User: What surface does this minibinder cover on its target, a DOMON domain-containing protein from a Myxococcales bacterium?

Target: MQCTTLFVVAMLVASGGCHRGETPVATRDGRATDDPVARTRPADAASPVPEATNLMNATLDWTITRGADSLHVEYALHNGSARTIWVVDEMLVWAQGGLARASKAMIVRNGAAADVASLFRGNLDIPSHDDHPNPSPGMRPVAAGASITGAADIPLPLTAWHPYHPEKMEPLRPGLRRAELEIQVLDSQGTEDRDWEYVTLADGSRVATPYYRVLATRAVVVHGPIEDLP

Starting binder: MVFTFLFMYKGHTYRVIVVRLGDIVYIFIFDLEDDGDDDIPDELYIVPVSDLPKDPEPVPGGFVKVKLDDGSIVFIPKPYYEELLK

Predicted structure:
């Protein structure tokens, strides 16, 4: 169980592949969609868990409005469950002064339906082409029965965008007329103390950051209603 | 000086600790997805400051790509790398 998985060493030492042990682990196949990573137990393999819509009794309400040079998004996420959830909506970037919140940022990608854009916050893997690292996303706790709010500004013209892999994004399809807000969340039941930690930002504040394994195996996407692009 | 940061790469979260003591830089890398002993790094690099590239290639996400003399590549946040070279 000791794949040495230094991304840098794995790329160089493997002479054409990842190893494990003190060699890099095999590359994990991510998908452009938000499909969860399947567990390998036989019983779990039979589970028909749908992509995004049915887990934590969380609801997402949102608006999108058009400004001169941008689309303005506002949202409220309500936790209708009996437990704390983590909302993975703190987009983090390395700026000149250190690690910082990209407070207005939002990933823009093609949605599931041909005329829908997906507006996304969370960790989005871009499979087969991840040739450099990205910072872990940050997350905010939402107590049972509580709500949180957020906002973003998306530049016009609307183009596919990712803060860490902008060059890897599939171009937006023509004819987009609608948008769907999607936000990644984690149930506190699925996140143990060893699955996340606080990191300190350049401004001295702290943000909780989940480890990849809980994002890959436990995270779900909460969908807002599909809205017309203004 | 000491820098600590996390990153995600190819399905894993890593912790990197970079320590500069005089003219020597130590880079400790821990795979946080392993259940192994977290006091033992998965990778360790010991590099004289004079061997560090002066204008490393920037990459998206605010990192720089640092190519070491043995052919290894390490990614370090740009503001941390700039401090490291001072």
């Amino acid at each position: 169980m000791q794949c040495t998985t230094l991304f840098v060493v794995a790329m160089l030492v493997a002479s054409g592949g990842c190893h494990r042990g003190e060699t890099p682990v095999a590359t994990r196949d991510g998908r452009a969609t938000d499909d969860p990573v399947a567990r390998t137990r036989p019983a779990d393999a039979a589970s028909p868990v749908p992509e995004a819509t049915n887990l934590m009794n969380a609801t997402l309400d949102w608006t999108i409005t058009r400004g001169a040079d941008s689309l303005h998004v506002e949202y409220a996420l309500h936790n209708g469950s009996a437990r704390t959830i983590w909302v993975v909506d703190e987009m983090l970037v390395w700026a000149q002064g250190g690690l910082a919140r990209a407070s207005k940022a939002m990933i823009v990608r093609n949605g599931a339906a041909a005329d829908v854009a997906s507006l996304f916050r969370g960790n989005l893997d871009i499979p087969s082409h991840d040739d450099h690292p990205n910072p872990s996303p940050g997350m905010r706790p939402v107590a049972a029965g509580a709500s949180i709010t957020g906002a973003a500004d998306i530049p016009l013209p609307l183009t596919a965008w990712h803060p860490y892999h902008p060059e890897k994004m599939e171009p937006l399809r023509p004819g987009l007329r609608r948008a769907e807000l999607e936000i990644q969340v984690l149930d506190s039941q699925g996140t143990e103390d060893r699955d996340w930690e606080y990191v300190t930002l350049a401004d001295g504040s702290r943000v909780a950051t989940p480890y990849y394994r809980v994002l890959a195996t436990r995270a779900v996407v909460v969908h807002g209603p599909i809205e017309d692009l203004p | 000086m000491v820098f600590t940061f996390l990153f995600m790469y190819k399905g894993h979260t890593y912790r990197v600790i970079v320590v500069r003591l005089g003219d020597i830089v130590y880079i400790f890398i821990f795979d946080l997805e392993d259940d192994g002993d977290d006091d033992i790094p998965d990778e360790l690099y010991i590099v004289p400051v004079s061997d560090l590239p002066k204008d490393p290639e920037p990459v998206p996400g605010g990192f720089v790509k640092v190519k070491l003399d043995d052919g290894s590549i390490v990614f370090i946040p740009k503001p941390y790398y700039e401090e490291l070279l001072k």

Advisor: It covers the target's loop from Asp130 to Pro137, strand residues Trp94, Glu197 and Val199, and the stretch around Tyr211, Tyr212 and Arg213. All structures and binding effects here are predicted, not measured. Each variant is compared with the template, the best design so far.

User: What does Leu6Met/Phe75Leu do?

Advisor: It is predicted to be strongly deleterious. In the binder's first strand, Met6 keeps Leu6's contact with target Glu197 but loses Val199. Phe75, on another strand, lies against target His132 and Pro133, whereas Leu75 reaches only Pro133. Either loss could matter.

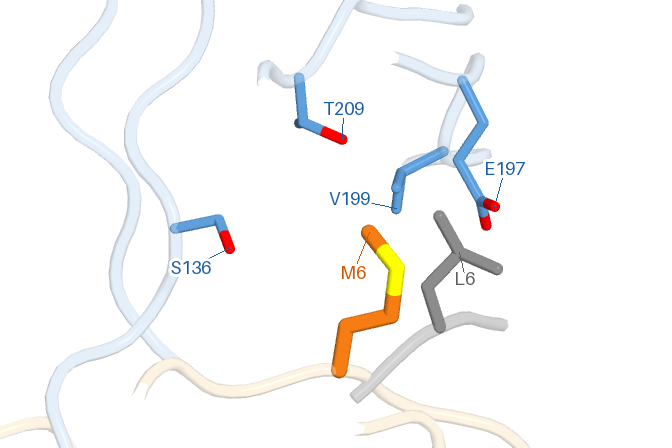
Leu6Met near target Glu197 and Val199, with the old side chain gray, the new orange and the target blue. Only one of the repeated predictions is pictured each time, with dashes for its possible hydrogen bonds; the text follows the consensus of the predictions, so the two can differ.

User: And Tyr9Leu/Arg15Ala?

Advisor: This pair is predicted to be neutral. Leu9 keeps target His132 and Pro133, trading Asp131 for Asp130. Ala15 gives up the arginine's salt bridge to target Glu197 and hydrogen bond to Tyr211. The binder shifts and gains contacts with target Tyr164 and Trp94, which may compensate.

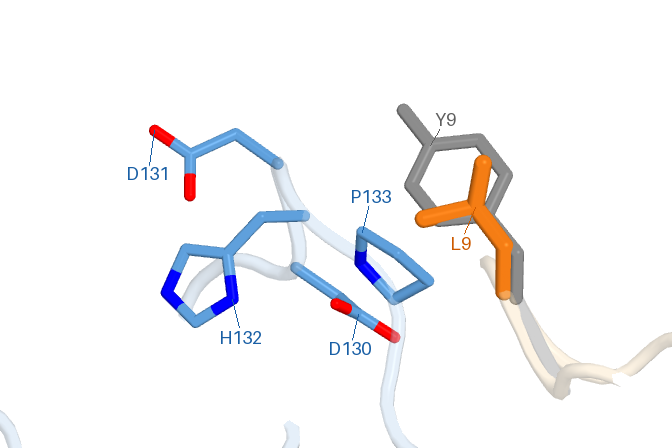
Tyr9Leu beside target Asp130 to Pro133.

User: How about Leu6Trp/Tyr9Trp?

Advisor: The effect is predicted to be strongly deleterious. Trp6 retains target Val199 but loses Glu197, while Trp9 swaps contact with Asp131 for a hydrogen bond to Asp130's backbone. Binder Arg15 also releases target Tyr211. Two bulky rings on one strand may displace the binder.

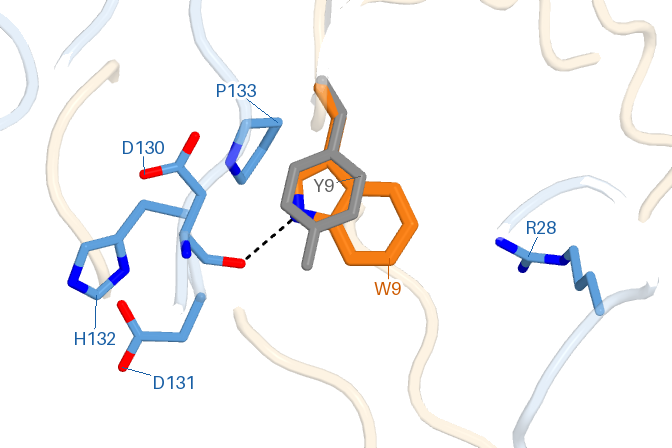
Tyr9Trp beside target Asp130 to Pro133.

User: What happens with Thr13Phe/Leu32Gln?

Advisor: It is predicted to be severely deleterious, leaving no reliable binding arrangement. In the template, strand residue Thr13 and loop residue Leu32 both touch target Tyr211, and Thr13 hydrogen-bonds to Tyr212's backbone. Phenylalanine cannot supply that side-chain bond, and glutamine is less suited to covering a ring.

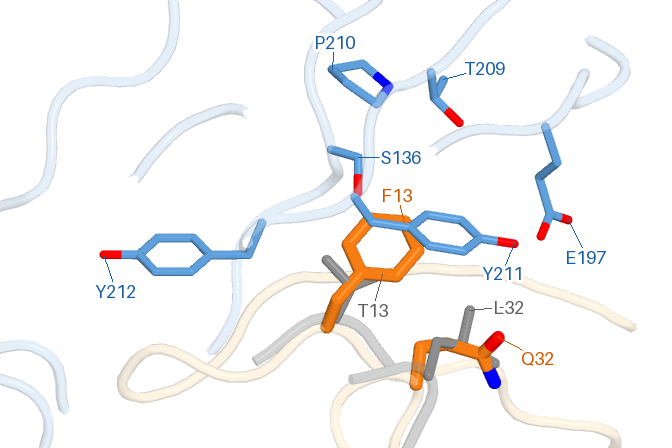
Thr13Phe/Leu32Gln, overlaid on the template's pose, near target Tyr211 and Tyr212.

User: And Leu6Pro/Glu43Pro?

Advisor: These are predicted to be strongly deleterious. Pro43 removes a like charge near target Glu22, but Pro6 loses Glu197, and binder Glu33's salt bridge to target Arg213 disappears. Proline lacks a backbone hydrogen-bond donor, so it may distort both strands.

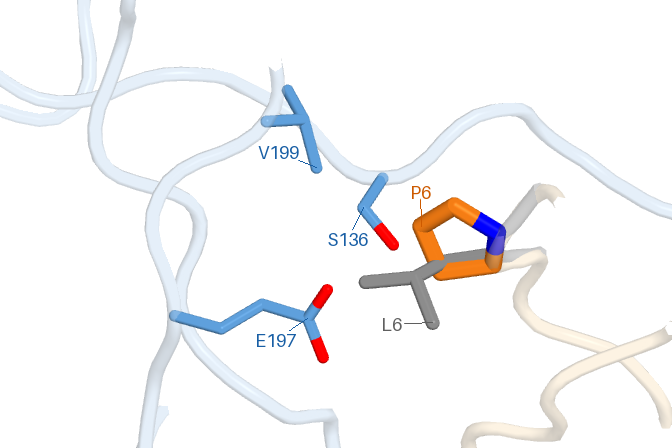
Leu6Pro near target Glu197 and Val199.

User: What about Gly71Ala/Phe75Leu?

Advisor: This variant is predicted to be strongly deleterious. Binder position 71 has no steady target contact either way, while Leu75 again loses target His132. The repetition points toward a need for phenylalanine's broad ring, although Ala71 could also strain the fold.

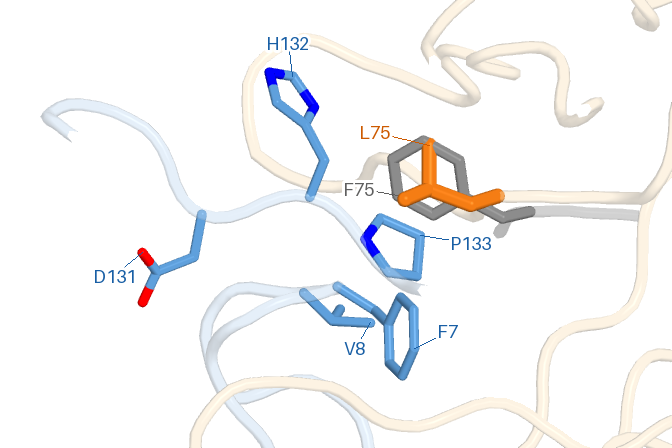
Phe75Leu beside target His132 and Pro133.

User: How does Gly11Lys/Ser72Ala fare?

Advisor: It is predicted to be beneficial and becomes the template. Binder loop residue Gly11 only grazes target Tyr212, whereas lysine's long hydrocarbon stem can rest against it. That plausibly helps, though Ala72, with no steady target contact, might contribute through the fold.

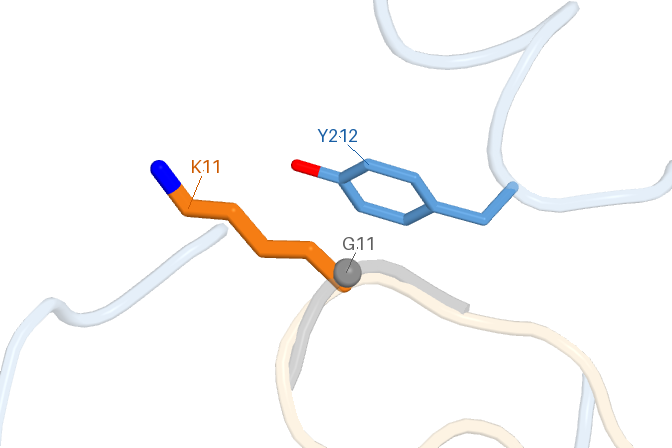
Gly11Lys beside target Tyr212.

User: And Arg15Phe/Glu43Pro/Phe75Met?

Advisor: Together they are predicted to be strongly deleterious. Phe15 forfeits the bonds to target Glu197 and Tyr211, but so does Ala15 in a neutral variant. Met75 keeps target His132 and Pro133, and position 43 makes no steady contact. The contacts alone don't explain this; proline in a strand is one suspect.

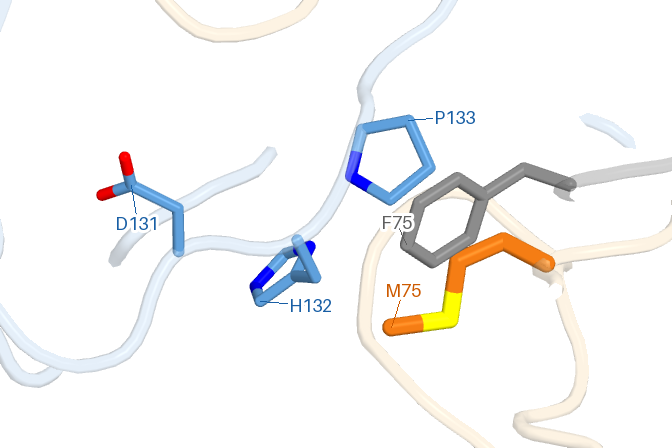
Phe75Met beside target His132 and Pro133.

User: What does Glu33Asp/Ile40Glu change?

Advisor: The outcome is predicted to be neutral. In its binder loop, the shorter Asp33 preserves the salt bridge to target Arg213 but loses a hydrogen bond to Tyr212's backbone. Position 40 stays clear of the target. Either acid seems able to serve at 33.

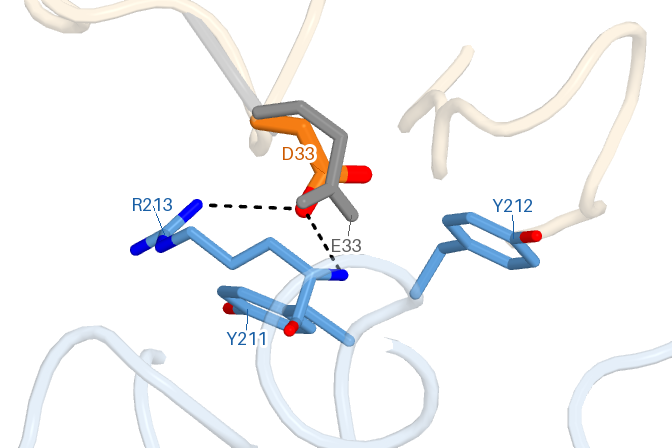
Glu33Asp near target Tyr212 and Arg213.

User: And Glu33Asp/Phe63Tyr?

Advisor: This is also predicted to be neutral. Asp33 holds target Arg213 but leaves Tyr212. On a binder strand, Tyr63 keeps the ring against target Trp94, Pro133 and Pro135, adding contact with Asn134 and a hydrogen bond to Trp94. Binder Arg15 loses its bond to target Tyr211, so gains and losses may cancel.

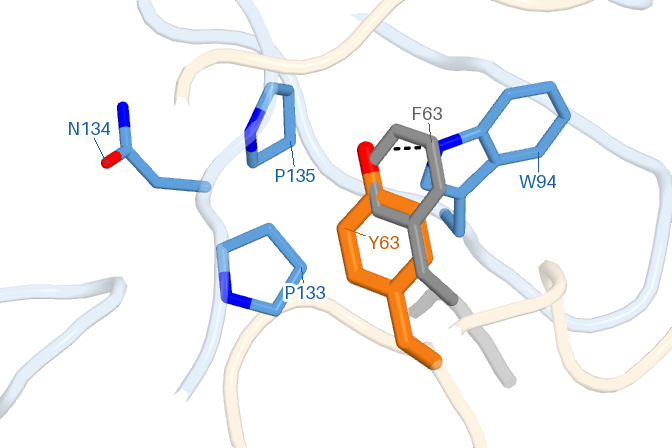
Phe63Tyr among target Trp94, Pro133, Asn134 and Pro135.

User: What about Phe75Leu/Tyr80Phe?

Advisor: The pair is predicted to be strongly deleterious. In the binder's helix, Phe80 touches target Trp94 just as tyrosine does. Leu75 once more loses target His132, making it the likelier cause.

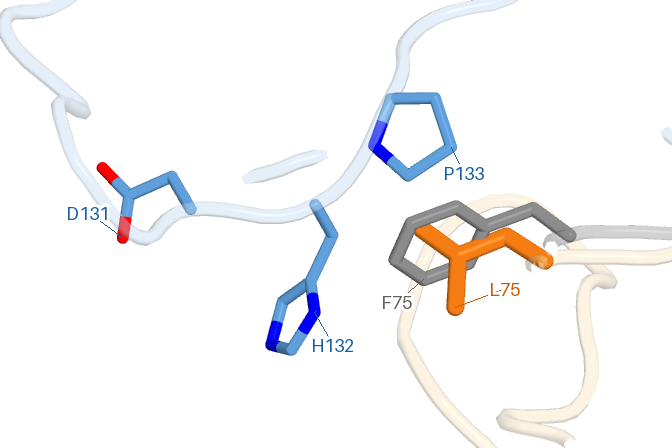
Phe75Leu near target Asp131, His132 and Pro133.

User: And Thr13Trp/Tyr26Trp?

Advisor: It is predicted to be severely deleterious, with no dependable placement on the target. Binder strand residue Tyr26 only brushes target Val13, while Thr13 contacts Tyr211 and bonds to Tyr212's backbone. Both variants with a ring at binder position 13 lose the pose, suggesting limited room, though neither tests it alone.

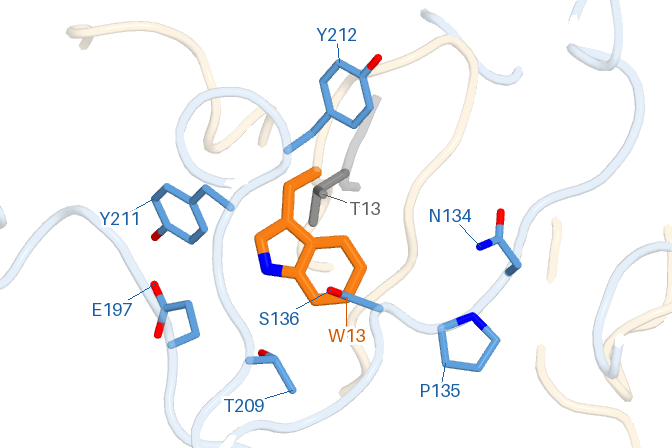
Thr13Trp near target Tyr211 and Tyr212.

User: How does Met8Ile/Gly62Met do?

Advisor: On balance it is predicted to be neutral. Ile8 keeps the binder's backbone hydrogen bond with target Asn134 but loses methionine's reach to Pro137 and Leu215. Met62 turns a glancing contact into packing against target Trp94 and Ala95, perhaps offsetting that.

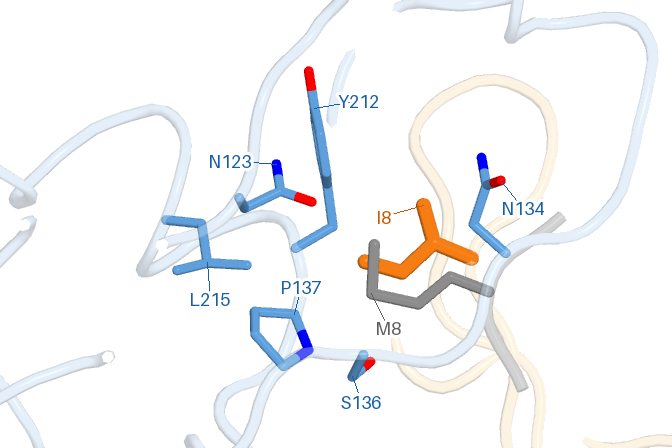
Met8Ile near target Asn134, Pro137, Tyr212 and Leu215.

User: And Phe7Met/Pro79Val/Tyr80Phe?

Advisor: This combination is predicted to be beneficial and is carried forward. Met7, Val79 and Phe80 keep their predecessors' target partners: Pro133, Gln96 and Trp94, respectively. Binder Tyr9 loses target Asp131 as the pose shifts. A subtler nonpolar fit is possible, but the contacts don't reveal which replacement helps.

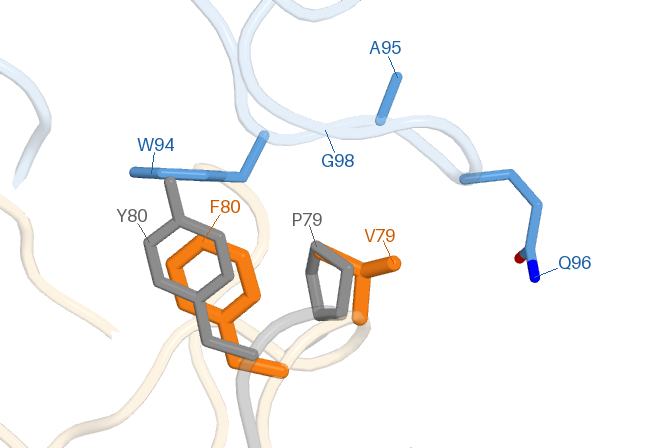
Pro79Val/Tyr80Phe near target Trp94 and Gln96.

User: What about Glu33Asp/Val59Ile?

Advisor: It is predicted to be beneficial, giving a new template. Asp33 keeps the salt bridge to target Arg213 and packs against Tyr212 instead of bonding to its backbone. The larger Ile59 stays on target His132, which binder Pro60 leaves. Since Asp33 appears in two neutral variants, better packing by Ile59 is a plausible but unproven explanation.

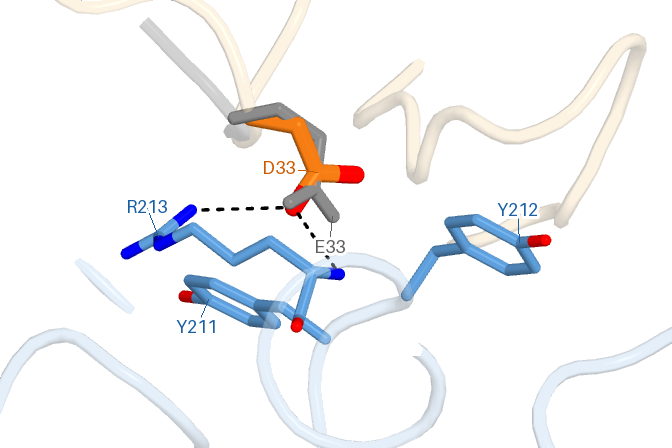
Glu33Asp beside target Tyr211, Tyr212 and Arg213.

User: And Pro60Val/Pro77Leu/Glu82Leu?

Advisor: These are predicted to be strongly deleterious. Val60 keeps target Tyr164 but trades Pro166 for His132. Leu77 still touches target Trp94, and Leu82 loses a faint contact with Gln96. Binder Gly61's backbone bond to target Trp94 disappears, suggesting that Pro60's rigidity helps position this loop.

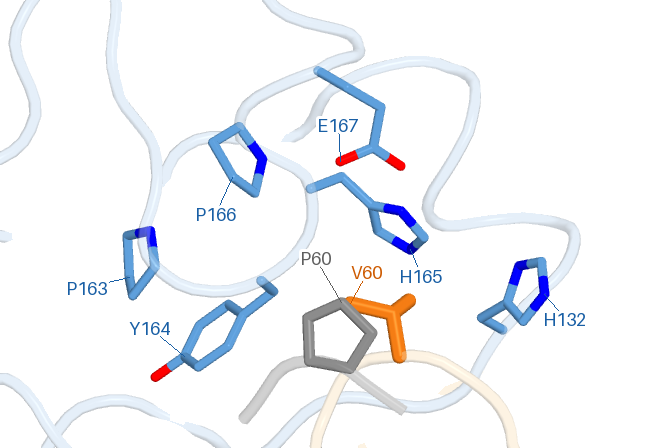
Pro60Val near target His132, Tyr164 and Pro166.

User: Which design is best overall?

Advisor: It carries Phe7Met/Gly11Lys/Glu33Asp/Val59Ile/Ser72Ala/Pro79Val/Tyr80Phe and is predicted to bind far better than the start, with a confidently modelled interface.

Final binder: MVFTFLMMYKKHTYRVIVVRLGDIVYIFIFDLDDDGDDDIPDELYIVPVSDLPKDPEPIPGGFVKVKLDDGAIVFIPKVFYEELLK

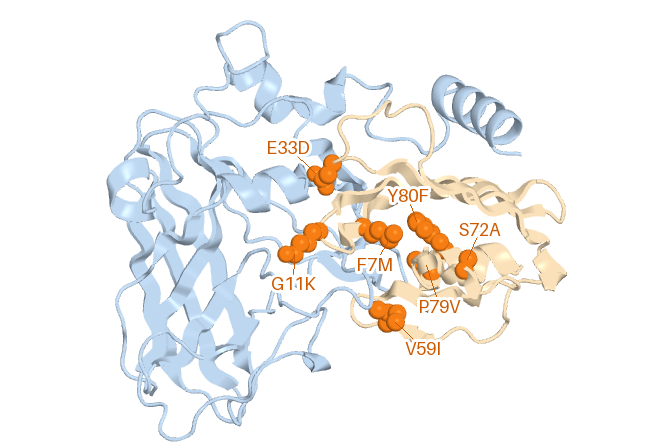
The final complex, with the target pale blue, the binder pale orange and side chains differing from the start as orange spheres.

User: What does this target want from a binder?

Advisor: The predictions favor nonpolar cover for target His132 and Pro133, from binder Phe75, Ile59, Met7 and Tyr9, and rings at binder positions 63 and 80 against target Trp94. Binder Leu6 spans target Glu197 and Val199, while the backbones of residues 8 and 61 bond to target Asn134 and Trp94.

Around target Tyr211 to Arg213, they favor the binder's small, polar Thr13, nonpolar Leu32, long Lys11 and an acid at 33. Binder Arg15's salt bridge appears dispensable in at least one setting.

They argue against rings at binder position 13, replacing Leu6 or Phe75, putting prolines into strands, and removing Pro60 and Pro77 together. Each of those lessons is inferred from replacements made in combination.